User: How does a nanobody grip a site that mixes greasy helix side chains with loops whose polar backbone needs hydrogen-bond partners?

The target is human neudesin: GQTPRPAERGPPVRLFTEEELARYGGEEEDQPIYLAVKGVVFDVTSGKEFYGRGAPYNALTGKDSTRGVAKMSLDPADLTHDTTGLTAKELEALDEVFTKVYKAKYPIVGYTARRILNEDGSPNLDFKPEDQPHFDIKDEF

The starting nanobody, numbered sequentially rather than by an antibody scheme, is: QLQLVESGGGLVQAGGSMRLSCAASRNLVFPSMGWHRQAPGKQRELVAKIQNGAISYADSVKGRFTISRDNTKNTVYLQMNSLKVEDTAVYYCAAIRFFYPSDYWGQGTQVTVSS

Folding the sequences together gives this model.
């Protein structure tokens, strides 16, 4: 969402539960379209010809689709955050698409609970927001 | 650089048949491949596509045209039967590859149906 300068206290980080994220799967024309990759939630609304209802990548929306991105797969079993068993090549492909497609083209609007919180619900002290220099207007003002 | 290469166009008499082929120059994953056409003075229109395994056709070609893909999923075909003069157009192959923001288009192939 809003991202003032992150250096000091940082802006509030919008957290998405699976239930909340599921609301943004492109089924409603007047709602934005979101998907998560590596626990980072992107607004892909500007890409609705690819992500909207009936579009080729729609199955990735409304959820953390990290595995599907890594495997270039829309199989239902791959529409999950789970990276267990991915090969080094698949992990490299994931990082390439994450950086060159999602971070490059789509604004970050938040993070999944799994990325921000530990399993016990405590804050993940290793969490760091992703950098999007071309969307960080504070450095330009 | 990815290219889509069409083949199979040309001149055919009304009532005849023609098969178009389109091959991607790189072995990539394409969730969508299909055919559009543009007749003189008209907008480009969808003819047929295969998207995530689902096939769709324009109403004007249902029952006459059949789209298929080879086993590698890098080549798409359009079998056109019972051709009409109204099918005269430049036919374009189109594809969407995973995760890049552009539709990819071939150069087009002319299909001319003479009466």
């Amino acid at each position: 969402g809003q991202t003032p300068r992150p250096a000091e206290r940082g802006p509030p980080v919008r957290l998405f539960t699976e239930e909340e994220l599921a609301r943004y799967g492109g089924e409603e024309e007047d709602q934005p379209i979101y998907l998560a990759v590596k626990g980072v939630v992107f607004d892909v609304t500007s890409g609705k010809e690819f992500y909207g209802r009936g579009a080729p990548y729609n199955a990735l929306t409304g959820k953390d689709s990290t595995r599907g991105v890594a495997k270039m797969s829309l199989d239902p079993a791959d529409l999950t955050h789970d990276t267990t068993g991915l090969t080094a090549k698949e992990l490299e492909a994931l990082d390439e698409v994450f950086t060159k497609v999602y971070k490059a083209k789509y604004p970050i609007v938040g993070y999944t609970a799994r990325r921000i919180l530990n399993e016990d619900g405590s804050p993940n002290l290793d969490f760091k927001p992703e950098d999007q220099p071309h969307f960080d207007i504070k450095d330009e003002f | 650089q990815l290219q889509l290469v069409e083949s199979g166009g040309g001149l055919v008499q009304a009532g005849g048949s023609m098969r178009l082929s389109c091959a991607a120059s790189r072995n990539l994953v394409f969730p969508s491949m299909g055919w559009h056409r543009q007749a003189p003075g008209k907008q480009r229109e969808l003819v047929a596509k295969i998207q995530n395994g689902a096939i769709s056709y324009a109403d004007s070609v249902k029952g006459r045209f059949t789209i298929s893909r080879d086993n590698t999923k890098n080549t798409v075909y359009l079998q056109m039967n019972s051709l009409k003069v109204e099918d005269t157009a430049v036919y374009y192959c189109a594809a969407i590859r995973f995760f890049y923001p552009s539709d990819y288009w071939g150069q087009g192939t002319q299909v001319t149906v003479s009466s």

Model: It has to serve both chemistries. Its CDR3 lies against target side chains including Phe50, Tyr57 and Met72, while its CDR2 hydrogen-bonds to the backbone of target Gly54 and Pro56. All structures and binding effects here are computed, not measured.

User: What's the verdict on tyrosine in place of the binder's Ser32, glutamate in place of Ser102 and threonine in place of Asp103?

Model: Much stronger predicted binding, so this becomes the working design. Thr103 removes a negative charge near target Glu49, Glu102 grazes target Lys105, and Tyr32, like the serine, skims target Pro56. Better charge matching is plausible, but no swap can be credited alone.

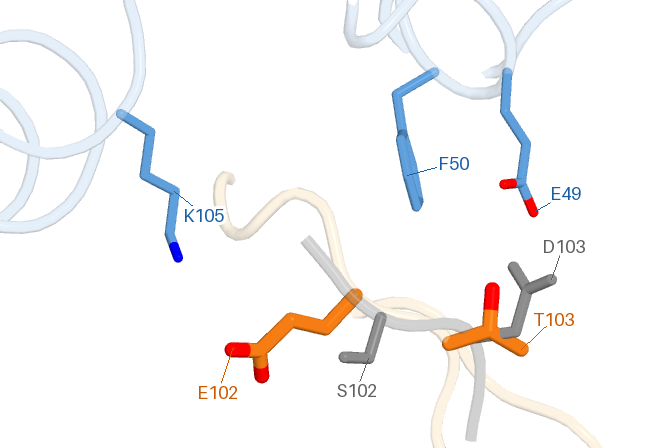
Threonine in place of Asp103 and glutamate in place of Ser102 (old side chains gray, new orange), near target Glu49, Phe50 and Lys105 (blue). Each close-up shows one of several predicted models, with close polar atoms joined by dashes; the text counts only contacts that most of the models share.

User: Do isoleucine in place of Gln51 and valine in place of Phe99 favor binding?

Model: They strongly disfavor it in the prediction and are dropped. Gln51 hydrogen-bonds to target Gly54, and Phe99 nestles among target Leu60, Val69 and Met72. Valine may be too small there, but no reliable structure emerges to check.

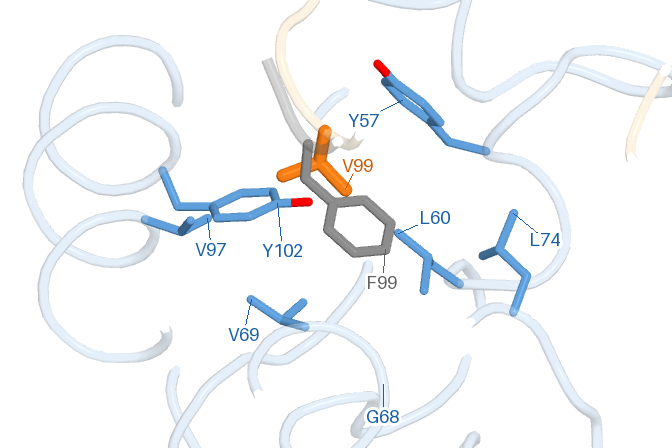
Valine in place of Phe99, with target Tyr57, Leu60 and Val69.

User: Would glutamate in place of Ala54 and leucine in place of Phe98 raise or lower binding?

Model: Raise it, the model predicts, and both carry forward. Binder position 54 makes no lasting contact either way. Leu98 keeps the ring's partners, target Tyr57, Met72 and Leu74, and adds Ser73, while binder Phe99 regains a backbone hydrogen bond to Tyr57. Leucine may fit more comfortably, though its effect isn't isolated.

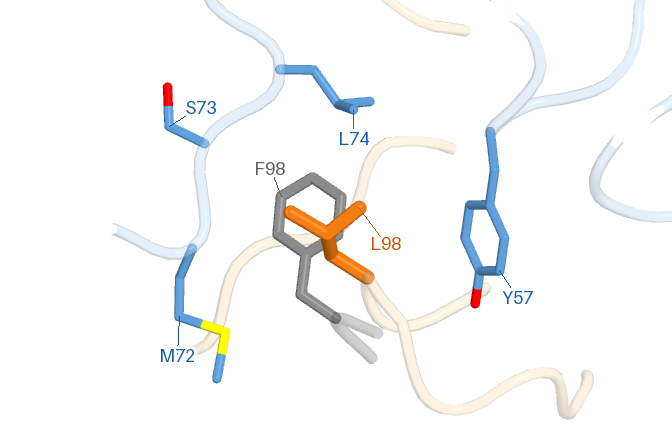
Leucine in place of Phe98, with target Tyr57, Met72, Ser73 and Leu74.

User: What's the verdict on tryptophan in place of both Tyr32 and Gln51, with aspartate in place of Phe99?

Model: Far weaker predicted binding, so the working design stands. Tyr32 and Gln51 both rest on target Pro56, and the new design can't be placed with confidence. Two tryptophans could crowd that loop, and aspartate would bring charge into Phe99's oily surroundings.

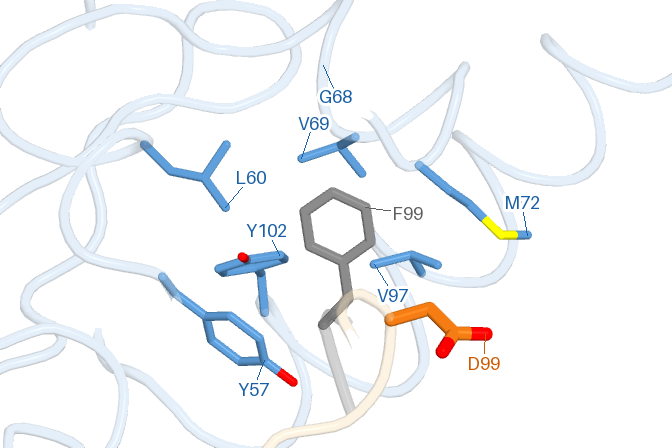
Aspartate in place of Phe99, with target Leu60, Val69, Met72 and Val97.

User: Do phenylalanine in place of Pro31 and isoleucine in place of Tyr100 help or hurt?

Model: They are predicted to hurt badly, and neither stays. Pro31 sits against target Pro56 and Tyr57, and Tyr100 covers target Val97 and Val101. The replacements have no trustworthy geometry, but both are hydrophobic, which suggests greasiness alone isn't enough.

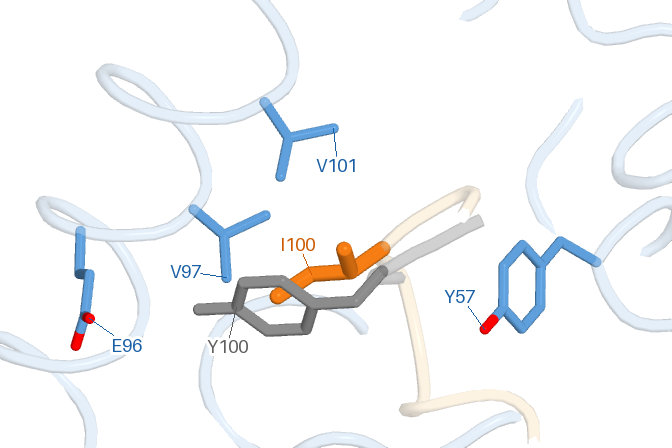
Isoleucine in place of Tyr100, with target Tyr57, Val97 and Val101.

User: Would methionine in place of Gln51 raise or lower binding?

Model: Probably lower it, by this prediction, so glutamine stays. Methionine touches target Gly54, Ala55 and Pro56 but gives up the hydrogen bond to Gly54's backbone. The extra packing may not repay that loss.

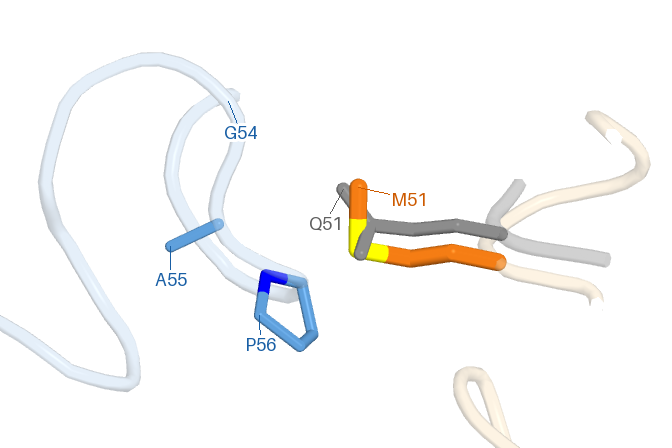
Methionine in place of Gln51, with target Gly54, Ala55 and Pro56.

User: How do methionine in place of Arg97 and tryptophan in place of Pro101 fare?

Model: Computed binding is far weaker, and both are discarded. Arg97 bonds to target Tyr57 through backbone, while Pro101 meets target Phe50 and Lys105. Trading a rigid proline for a bulky ring could distort CDR3, though there is no dependable model to show it.

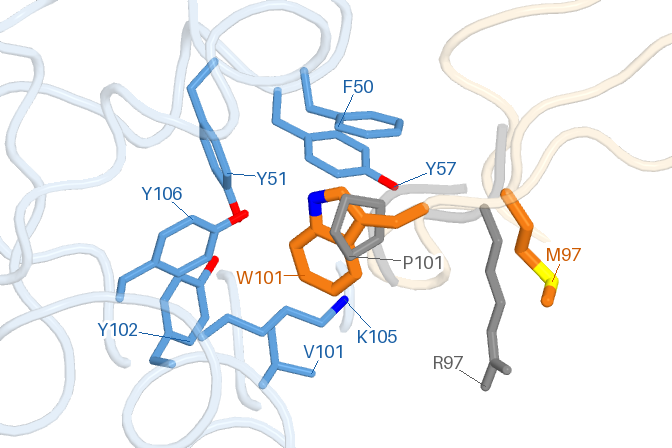
Tryptophan in place of Pro101 and methionine in place of Arg97, with target Phe50, Tyr57 and Lys105.

User: Do phenylalanine in place of Gln51 and alanine in place of Ile96 favor binding?

Model: They are expected to disfavor it heavily, leaving the working design unchanged. The new arrangement is uncertain, but phenylalanine can't supply glutamine's hydrogen bond, and alanine probably lacks Ile96's reach to target Phe50 and Tyr57.

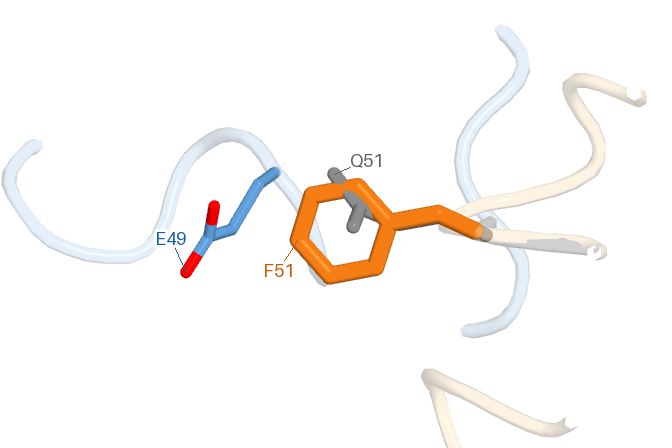
Phenylalanine in place of Gln51, with the old binder laid onto the new pose and target Glu49 drawn.

User: Which way would binding move with methionine in place of Val29, leucine in place of Tyr32 and valine in place of Leu98?

Model: Down, in the prediction, so none is kept. Met29 only brushes the target's Met72 loop, and Leu32 still meets target Pro56. The shorter Val98 holds target Met72 and Leu74 but loses Tyr57 and Ser73, which may contribute.

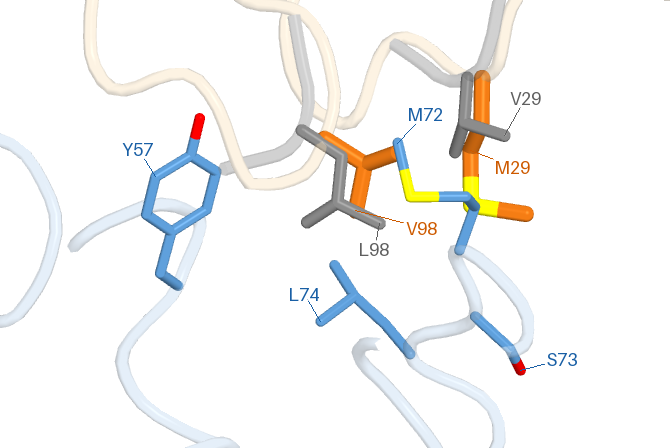
Valine in place of Leu98 and methionine in place of Val29, with target Tyr57, Met72, Ser73 and Leu74.

User: What's the verdict on isoleucine in place of Val29?

Model: Slightly stronger predicted binding, and it joins the working design. Valine hardly reaches target Met72, whereas isoleucine settles against it. One extra carbon apparently closes a small hydrophobic gap.

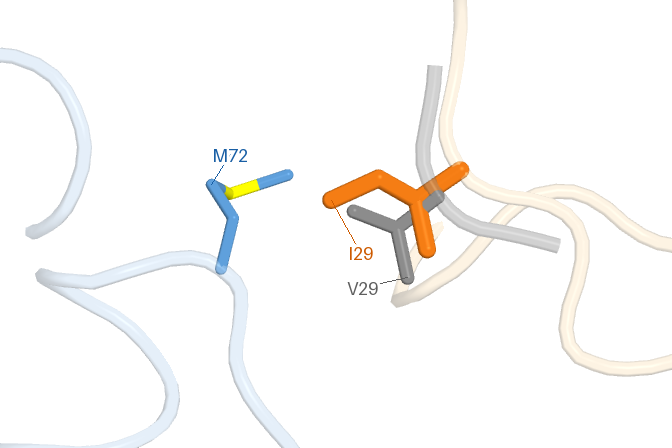
Isoleucine in place of Val29, with target Met72.

User: Does asparagine in place of Pro31 favor or disfavor binding?

Model: It sharply disfavors modelled binding, so proline stays. Asparagine keeps contact with target Tyr57 and trades packing against Pro56 for a hydrogen bond to its backbone. Meanwhile binder Ile29, Leu98 and Phe99 lose target Met72, Tyr57 and Val97, respectively. Proline's stiff ring may help seat the surrounding interface.

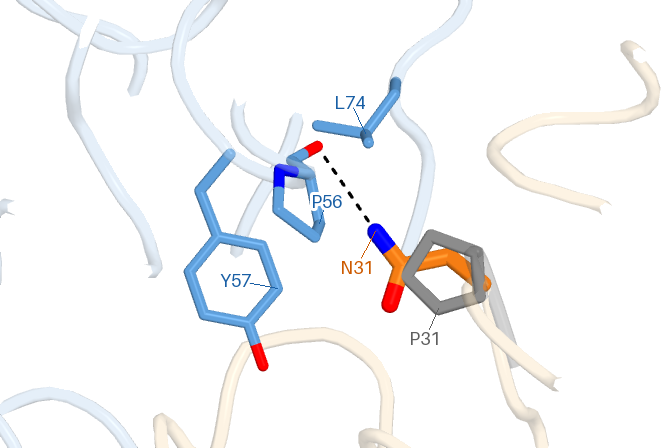
Asparagine in place of Pro31, with target Pro56, Tyr57 and Leu74.

User: Would alanine in place of Pro31 and isoleucine in place of Gln51 raise or lower binding?

Model: Lower it greatly, the model predicts, and both are set aside. Ala31 keeps target Tyr57 but loses Pro56, while Ile51 keeps Pro56 but loses the Gly54 hydrogen bond. Binder Leu98 again slips off Tyr57, consistent with a positioning role for proline.

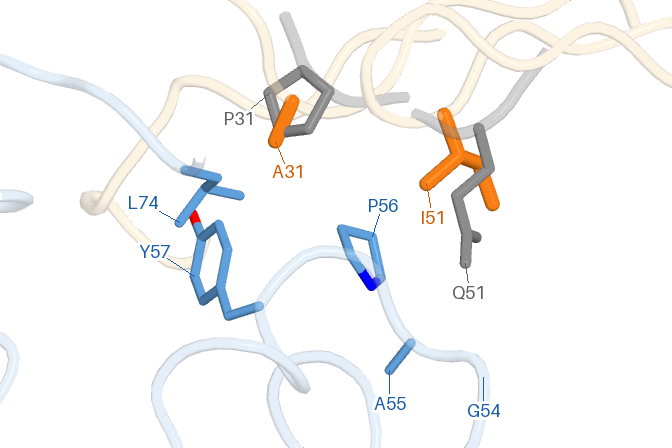
Isoleucine in place of Gln51 and alanine in place of Pro31, with target Gly54, Pro56 and Tyr57.

User: What about methionine in place of Arg97, glutamate in place of Leu98 and isoleucine in place of Phe99?

Model: Far weaker computed binding, so the working design holds. Leu98 and Phe99 both cover nonpolar surface around target Met72. Charge at one and a lost ring at the other could each be costly, but without a credible complex the cause stays open.

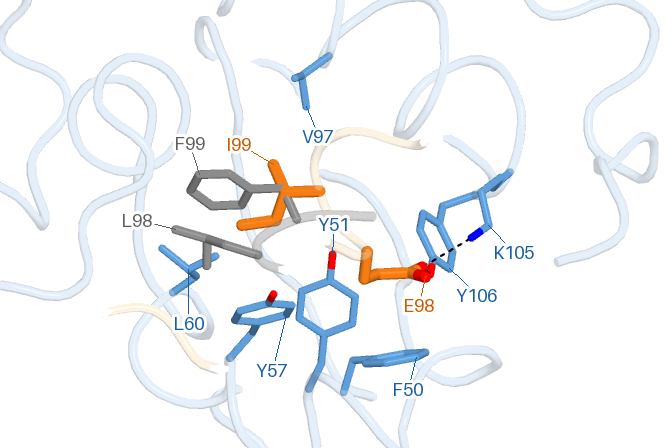
Isoleucine in place of Phe99 and glutamate in place of Leu98, with target Tyr57, Leu60 and Val97.

User: Do isoleucine in place of Gln51 and tyrosine in place of Thr103 favor or disfavor binding?

Model: Neither: predicted binding is about the same, and they aren't adopted. Ile51 retains target Pro56 without the Gly54 bond, and position 103 goes from grazing target Phe50 to grazing Glu49. Unless tyrosine compensates, that bond is dispensable, which points to the Phe99 and Pro31 swaps as the likelier problems in the earlier Ile51 designs.

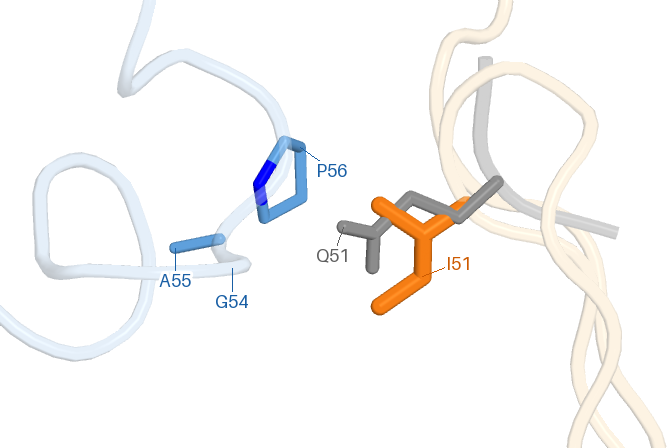
Isoleucine in place of Gln51, with target Gly54, Ala55 and Pro56.

User: Which design comes out best overall?

Model: The one carrying Ile29, Tyr32, Glu54, Leu98, Glu102 and Thr103. Its interface is confidently modelled, and it is predicted to bind far better than the start.

Its sequence is: QLQLVESGGGLVQAGGSMRLSCAASRNLIFPYMGWHRQAPGKQRELVAKIQNGEISYADSVKGRFTISRDNTKNTVYLQMNSLKVEDTAVYYCAAIRLFYPETYWGQGTQVTVSS

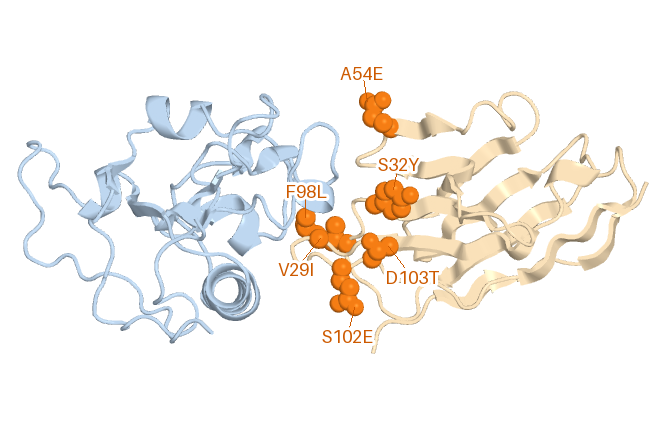
The final complex, target pale blue and binder pale orange, with side chains that differ from the start as orange spheres.

User: What does this target want from a binder?

Model: The predictions favor a closely fitted hydrophobic CDR3: Ile96 against target Phe50 and Tyr57, Leu98 spanning target Tyr57, Met72 and Leu74, Phe99's ring among target Leu60, Val69 and Val97, and Tyr100 and Pro101 beside target Val101. Around target Pro56, they favor the binder's rigid Pro31, accompanied by Tyr32 and the hydrogen-bonding amides of Gln51 and Asn52, though isoleucine appears tolerable at 51 and position 52 is never varied. Binder Ile29 adds a little, and a neutral residue at 103 seems to suit nearby target Glu49.

They argue against replacing the binder's Pro31 and, less certainly because those swaps come in groups, against smaller side chains at 96, 98 and 99, negative charge at 98 or 99, and large aromatic rings at 51 or 101.